Substitutions at the interface of an antibody and a J domain

The surface covered by the binder was a mostly helical face of a J domain-containing protein from a Gammaproteobacteria bacterium. It offered a patch of nonpolar side chains, several surrounding lysines and arginines, and a neighbouring loop bearing a histidine and an aspartate. The binder was an antibody Fv, made of heavy and light variable domains. Every structure and every change in binding described here came from computation, not from measurement.

Target sequence: MMNLTQCYKILDIKGNEDLSKIKRAFIKVALKHHPDKTSNDLDSNQRFIEAREAYDNIMKFKKLTG

Starting design: VH: QVQLVQSGAEVKKPGASVKVSCKASGYTFTDAYIHWVRQAPGQGLEWMGWIDAKSGNTNYAQKFQGRVTMTRDTSISTAYMELSRLRSDDTAVYYCARGLGKEVEFLEMILIYWGQGTLVTVSS VL: DIQMTQSPSSLSASVGDRVTITCRASQSIDSDLNWYQQKPGKAPKLLIYAADDLESGVPSRFSGSGSGTDFTLTISSLQPEDFATYYCQQFYSSPLTFGQGTKVEIK

Modelled complex:
Amino acid sequence: MMNLTQCYKILDIKGNEDLSKIKRAFIKVALKHHPDKTSNDLDSNQRFIEAREAYDNIMKFKKLTG
Amino acid sequence: QVQLVQSGAEVKKPGASVKVSCKASGYTFTDAYIHWVRQAPGQGLEWMGWIDAKSGNTNYAQKFQGRVTMTRDTSISTAYMELSRLRSDDTAVYYCARGLGKEVEFLEMILIYWGQGTLVTVSS
Amino acid sequence: DIQMTQSPSSLSASVGDRVTITCRASQSIDSDLNWYQQKPGKAPKLLIYAADDLESGVPSRFSGSGSGTDFTLTISSLQPEDFATYYCQQFYSSPLTFGQGTKVEIK
Repeated sequence: MMNLTQCYKILDIKGNEDLSKIKRAFIKVALKHHPDKTSNDLDSNQRFIEAREAYDNIMKFKKLTG
Repeated sequence: QVQLVQSGAEVKKPGASVKVSCKASGYTFTDAYIHWVRQAPGQGLEWMGWIDAKSGNTNYAQKFQGRVTMTRDTSISTAYMELSRLRSDDTAVYYCARGLGKEVEFLEMILIYWGQGTLVTVSS
Repeated sequence: DIQMTQSPSSLSASVGDRVTITCRASQSIDSDLNWYQQKPGKAPKLLIYAADDLESGVPSRFSGSGSGTDFTLTISSLQPEDFATYYCQQFYSSPLTFGQGTKVEIK
């Protein structure tokens, strides 16, 4: 399980952004590494999985501390 | 290479139904939603609804509720939109479009790939 | 339903001009807005997603900005292939809604 600092780094955010900016950061990474655009490249697939996990972990944290 | 290829143009009389097909290729058909969007001549784009190709679940714009049915056949990677009780103001080009996919619903609402469109003309 | 209002409905411009199109939402949609380009007889093409991110292969002369209710699409130096109709679309909530379109014509 990634810690929050790793999650923020994966999404290229500081961690103090509002929820909409975090969502936008995830959309950007997801589109950059989407399998349709990368011919299902293994590195890009891993980046997409990491970005989704990072987003999910940040959203869990924000809900618990909100 | 993602492609959405739609069935050919149709001419219908008021009161009839039309069923437009959208055959998908270049990706796993069940990984993304298919949306239907129409455009009347000289007018803007109007969202009609989506179908989740995996589950078959649908979400229709209220304007079309009761007249539209969206289905799919996963064995041939094809989505369908049927519009009943046609009126002259249903004359439009009907597009299918694919969401971004990957089991994230808000990504599904970004319409990244579009079919070529199907003209449906409703006239007396 | 969230209404999307584009301004202007049409405009005439010359090659090389800076073009600005606005899109206003009837309520806050955060940054959940896409821009599409449509040429006559063709399907719409995604240009910009999430207000300001360019889709792959879209020239850098296109840019988007805004959040909340007010959004802008800018073409910094209009090219012959940019004469088209442009649509904004919100994806904040169902039903998805589009602006009425902005037709960019040759002056």

Residues are numbered sequentially along each chain, not by an antibody scheme. Binder residues are marked heavy or light, and all others belong to the target. At the start, the third heavy-chain loop, CDR-H3, lay across target F26, I27 and L31, while acidic light-chain residues paired with target K23, R24, K28 and K37. Each round was compared with the working design, the best one found up to that point.

Round 1 introduced heavy K102L in CDR-H3, and predicted affinity stayed about the same. The lysine had rested against target P35 and F48 and made a backbone hydrogen bond to R52. Leucine preserved these contacts and also reached H34, suggesting that the positive charge mattered little here. The starting sequence remained the working design.

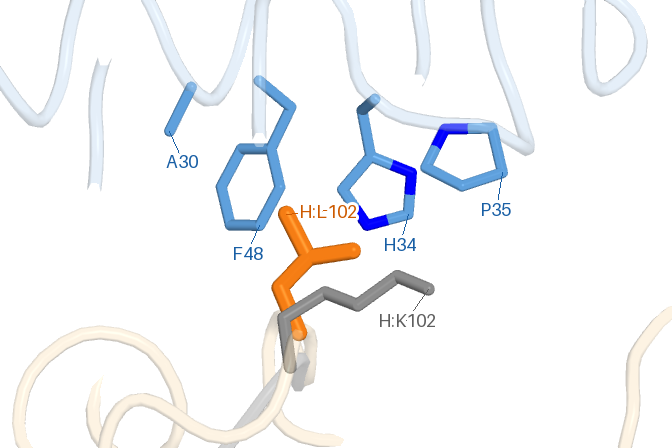
Heavy K102L is shown with the old side chain in gray, the new one in orange, and target A30, H34, P35 and F48 in blue. Throughout, dashed lines are the polar contacts of just the one model drawn; the text goes by what most predictions agree on, which may be fewer bonds.

In round 2, heavy L100V shortened a CDR-H3 side chain, and predicted affinity rose. Like leucine, valine touched target L31 and H34 and hydrogen-bonded to H34 through the backbone. Elsewhere, light S31 gained a hydrogen bond to target R24. The Fv may have settled a little differently, but the local contacts did not explain the gain. The substitution entered the working design.

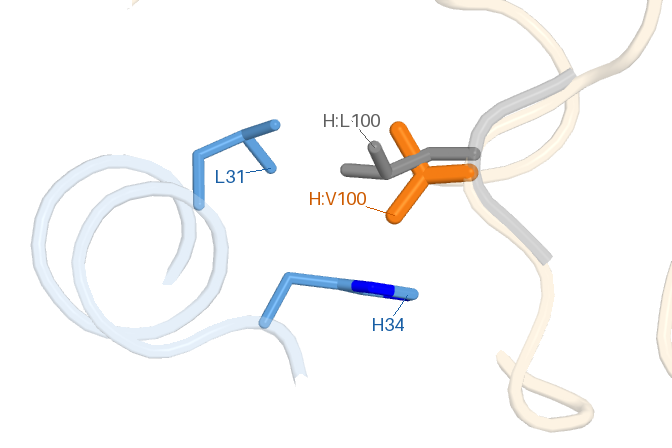
Heavy L100V is shown beside target L31 and H34.

Round 3 tested heavy F106W in CDR-H3, which was predicted to be severely damaging. Both rings lay against target K23, F26, I27 and Y55, so no lost partner accounted for the result. The larger indole probably fitted poorly in a space that accommodated a phenyl ring. Phenylalanine was retained.

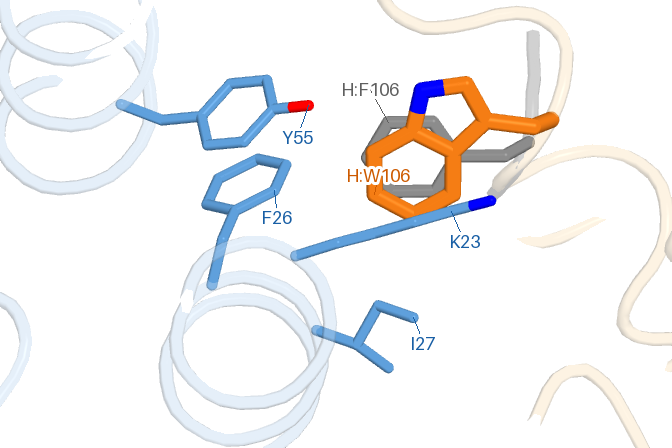
Heavy F106W is shown among target K23, F26, I27 and Y55.

Round 4 combined heavy V100H with light D32W in CDR-L1, and predicted affinity fell steeply. The valine had contacted target L31 and H34, and the aspartate had formed a salt bridge with K23. The variant could not be placed reliably on the target, leaving its contacts unknown. A polar ring beside L31 or a bulky, uncharged one beside K23 could have been responsible, and neither substitution was kept.

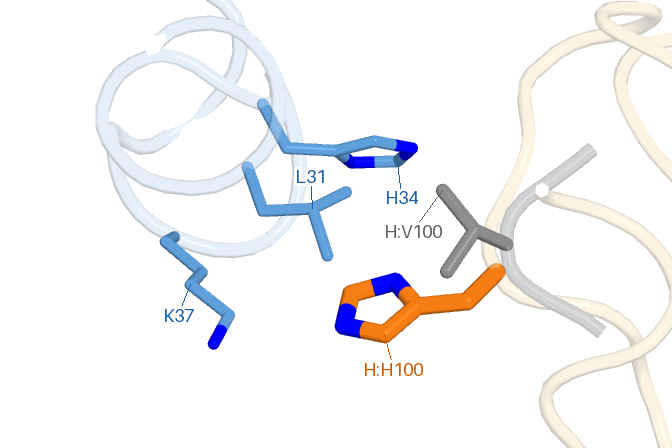
Heavy V100H is shown with target L31, H34 and K37.

In round 5, heavy R98E reversed a charge at the base of CDR-H3 and was predicted to diminish binding. Arginine had made a salt bridge with target D36, whereas glutamate brought a second negative charge close to that aspartate. Heavy V100 also lost contact with target L31. Exchanging attraction for repulsion was a likely cost, and arginine stayed.

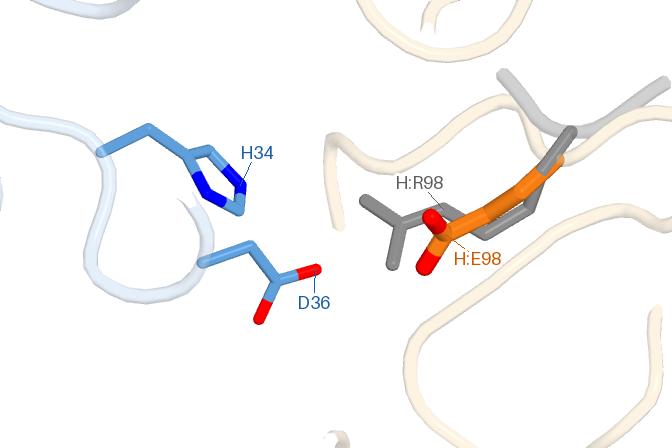
Heavy R98E is shown near target H34 and D36.

Round 6 brought heavy V104Y into CDR-H3, a substitution predicted to boost binding. In the working design, valine had touched target F26 and R52. Tyrosine kept both, extended to Y55 and D56, and hydrogen-bonded to D56. Its ring and hydroxyl appeared well suited to a site where nonpolar surface met charged residues.

The rest of the loop adjusted too. Heavy E103 gained a salt bridge with target R52, and heavy I110 and heavy I112 came against target L31, although heavy K102 lost its contact with F48 and its backbone bond to R52. The tyrosine was carried forward.

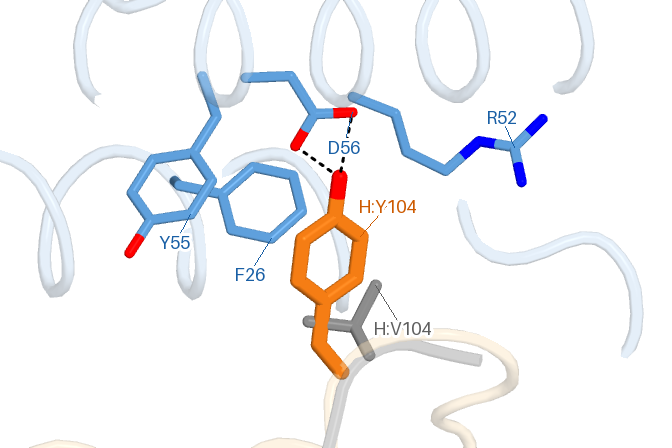
Heavy V104Y is shown with target F26, R52, Y55 and D56.

The framework substitution light Y49D, in round 7, was predicted to be tolerated, with little change in binding. Tyrosine had covered target I27 and L31, while aspartate reached only L31. Heavy V100 also lost its contact with L31, and light D53 its salt bridge with target K28. The contacts did not reveal why these losses cost so little. The working design was unchanged.

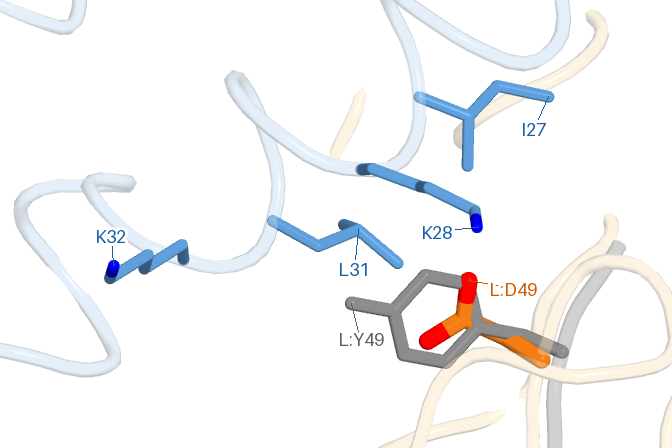
Light Y49D is shown beside target I27, K28, L31 and K32.

Round 8 made heavy Y113L at the end of CDR-H3, and predicted affinity fell. Tyrosine had only grazed target D36 and K37, and leucine made no lasting contact with the target. The adjacent heavy I112 also came away from target L31, so the aromatic ring may have helped to position the loop. The substitution was discarded.

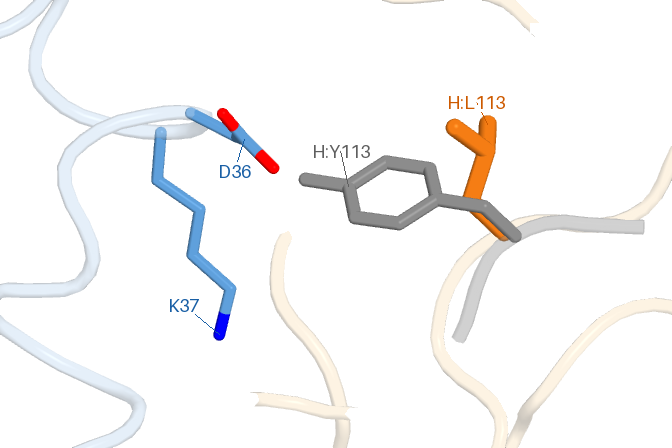
Heavy Y113L is shown near target D36 and K37.

In round 9, heavy L107F in CDR-H3 was predicted to be very harmful. Phenylalanine met the same target residues as leucine: F26, I27, A30 and L31. Around it, however, heavy I110 and heavy I112 lost L31 and light F91 lost I27, although heavy K102 regained F48. The larger, rigid ring seemed to crowd its neighbours off the nonpolar patch, and leucine was kept.

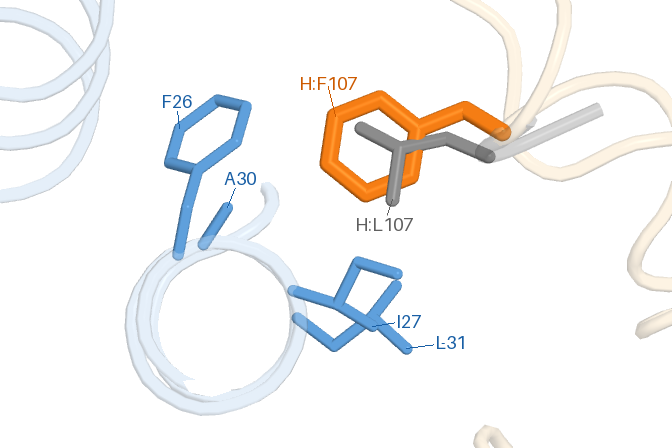
Heavy L107F is shown against target F26, I27, A30 and L31.

Round 10 tried heavy R98N, which was predicted to be damaging. The short, neutral asparagine found no persistent partner in place of the salt bridge to target D36, and heavy V100 again lost target L31. Together with round 5, this suggested that avoiding repulsion was not enough and that the arginine itself contributed. It remained in place.

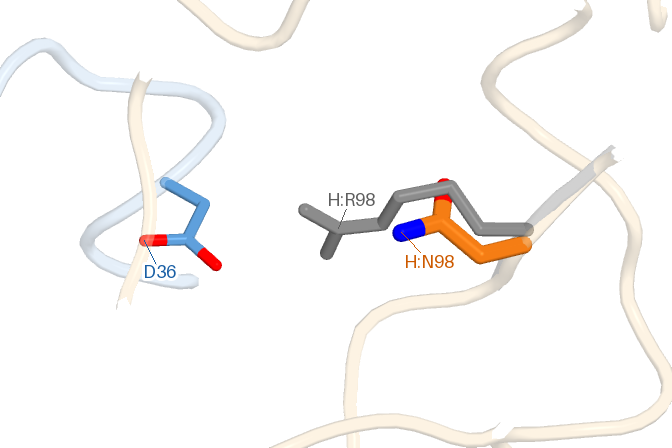
Heavy R98N is shown with target D36.

With heavy E103N in CDR-H3, tested in round 11, predicted affinity fell. Glutamate had been paired with target R52 since round 6, but asparagine merely brushed that arginine. Heavy I112 also lost target L31, and light D30 lost target S20. The charge and reach of glutamate were probably useful here, and it was retained.

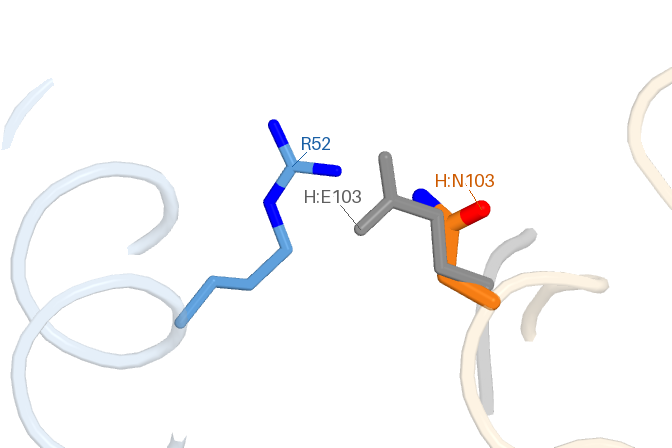
Heavy E103N is shown beside target R52.

Round 12 joined heavy V100F to light E55F in CDR-L2, and the pair was predicted to diminish binding greatly. Heavy F100 added target A30 to the valine's contacts with L31 and H34 but lacked the backbone hydrogen bond to H34. Light F55 leaned on target K37, where glutamate had made a salt bridge. Heavy I110 and heavy I112 both lost L31. Added nonpolar bulk apparently could not replace the polar interactions, though the cost could not be divided between the substitutions. Both were dropped.

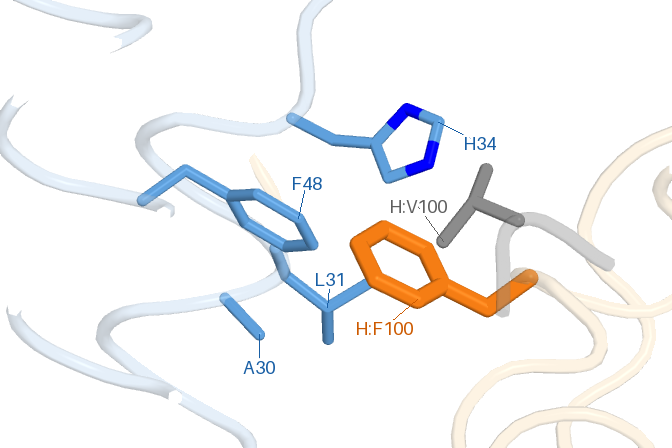
Heavy V100F is shown among target A30, L31, H34 and F48.

Round 13 repeated heavy F106W, now in the presence of heavy Y104, and predicted affinity fell sharply. Tryptophan again kept the phenylalanine's contacts with target K23, F26, I27 and Y55. This time heavy L107 lost F26 and I27, and heavy I110 lost L31, which supported the idea that the indole was too large for the site. Phenylalanine stayed in the working design.

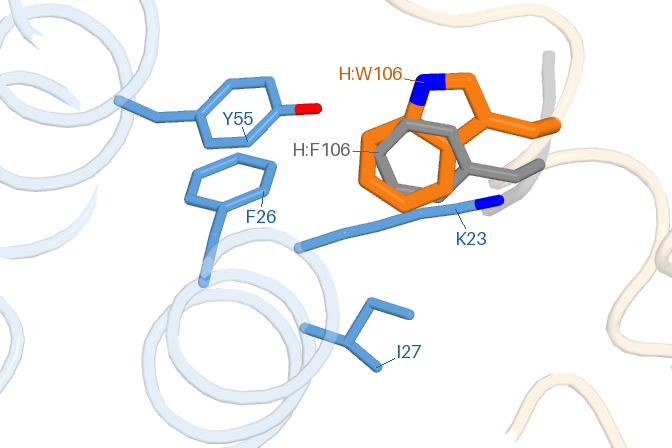
Heavy F106W is shown with target K23, F26, I27 and Y55.

In round 14, heavy Y113E was predicted to be harmful. The tyrosine's glancing contact with target D36 and K37 gave way to no stable contact, and both heavy I110 and heavy I112 withdrew from target L31. A nonpolar and an acidic replacement had now behaved alike, pointing to loss of the tyrosine, perhaps as a support for the loop, as the common cause. The substitution was not adopted.

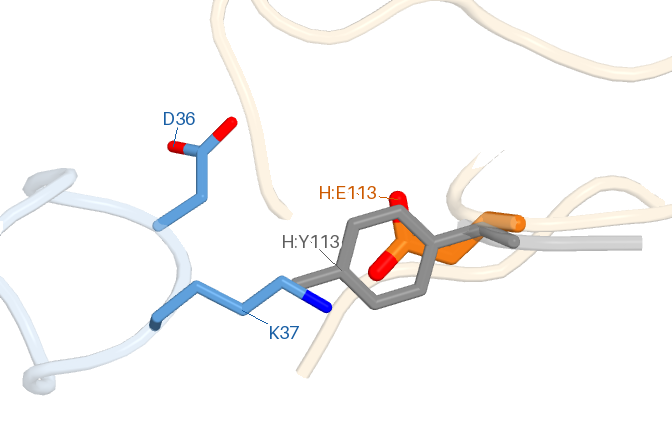
Heavy Y113E is shown near target D36 and K37.

Round 15 paired heavy V100L, a return to the starting residue, with light D52S in CDR-L2, and the combination was predicted to be advantageous. Leucine kept the valine's contacts with target L31 and H34, including the backbone bond, and also reached A30 and K37. Serine replaced the aspartate's salt bridge to target R24 with a hydrogen bond. Heavy I110 moved from target L31 to I27, and light Y49 gained contact with target K28.

Both substitutions entered the working design, and neither could be credited alone. Because valine had been favored in round 2, either the preference at heavy position 100 depended on its surroundings or the serine outweighed a cost of restoring leucine.

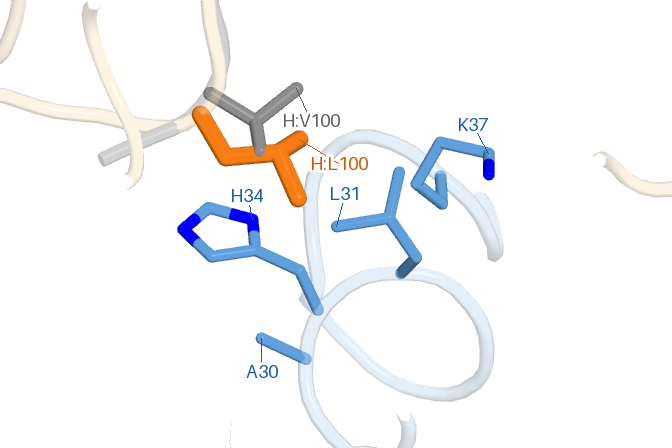
Heavy V100L is shown with target A30, L31, H34 and K37.

Round 16 introduced heavy E108R and heavy I112V in CDR-H3, which together were predicted to be harmless but no improvement. Neither glutamate nor arginine at heavy position 108 engaged the target consistently, which may explain why the charge could be reversed. Isoleucine had rested on target L31, whereas valine only skimmed L31 and K37, and heavy L100 lost its backbone bond to target H34. The pair was not carried forward.

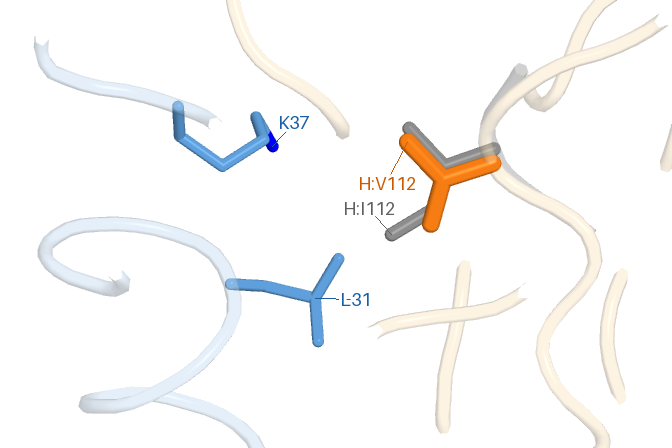
Heavy I112V is shown beside target L31 and K37.

In round 17, heavy I112E produced a large fall in predicted affinity. Glutamate formed a salt bridge with target K37 but gave up the isoleucine's contact with L31. In addition, heavy L100 lost K37, heavy L107 lost A30, and heavy Y113 lost a hydrogen bond that it had by then formed with the backbone of D36. A carboxylate is costly to strip of water beside a nonpolar patch, and the new ion pair probably repaid neither that cost nor the disturbance to the loop. Isoleucine was retained.

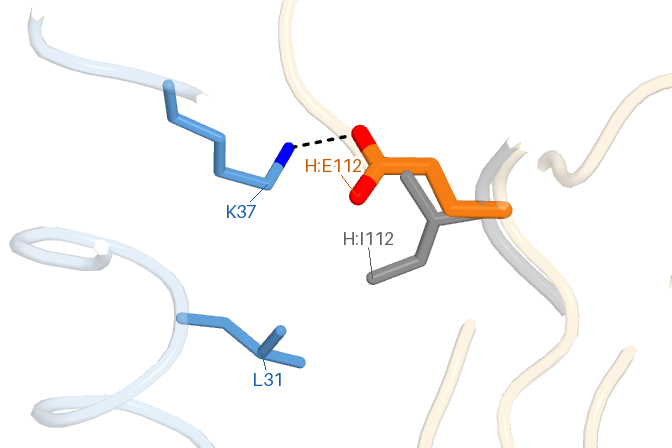
Heavy I112E is shown with target L31 and K37.

The best design overall was therefore the one from round 15. With heavy position 100 back at leucine, it differed from the start only by heavy V104Y and light D52S, yet its predicted binding was far better and its interface was modelled with confidence.

Final design: VH: QVQLVQSGAEVKKPGASVKVSCKASGYTFTDAYIHWVRQAPGQGLEWMGWIDAKSGNTNYAQKFQGRVTMTRDTSISTAYMELSRLRSDDTAVYYCARGLGKEYEFLEMILIYWGQGTLVTVSS VL: DIQMTQSPSSLSASVGDRVTITCRASQSIDSDLNWYQQKPGKAPKLLIYAASDLESGVPSRFSGSGSGTDFTLTISSLQPEDFATYYCQQFYSSPLTFGQGTKVEIK

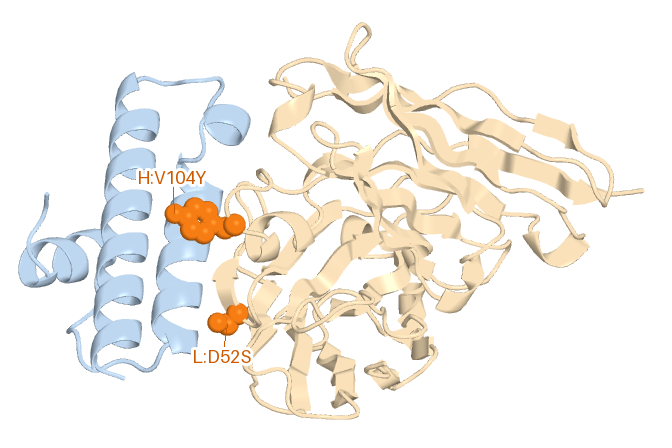
The whole final complex is shown with the target in pale blue, the binder in pale orange, and the side chains that differ from the start as orange spheres.

Taken together, the predictions favored a binder that covered target F26, I27, A30 and L31 with closely fitted nonpolar side chains: phenylalanine at heavy 106, leucine at heavy 107, and aliphatic residues at heavy 100 and heavy 112. Beside this patch, they favored tyrosine at heavy 104, reaching target Y55 and D56, and tyrosine at heavy 113, possibly as a loop support. At the rim they favored complementary charges, with heavy R98 facing target D36 and heavy E103 facing target R52. Light D32, light D53 and light E55 also paired with basic target residues, and light S52 hydrogen-bonded to R24, though none of these was tested alone. Heavy 102, heavy 108 and light 49 tolerated the replacements tried.

The predictions argued against enlarging heavy 106 or heavy 107, placing an acid at heavy 112, replacing heavy Y113, or breaking the salt bridges to target D36 and R52. They also disfavored a ring at heavy 100 combined with an aromatic residue in place of light D32 or light E55. A substitution could keep all its own contacts, or even gain a salt bridge, and still lower predicted affinity, often while its neighbours lost their hold on the nonpolar patch.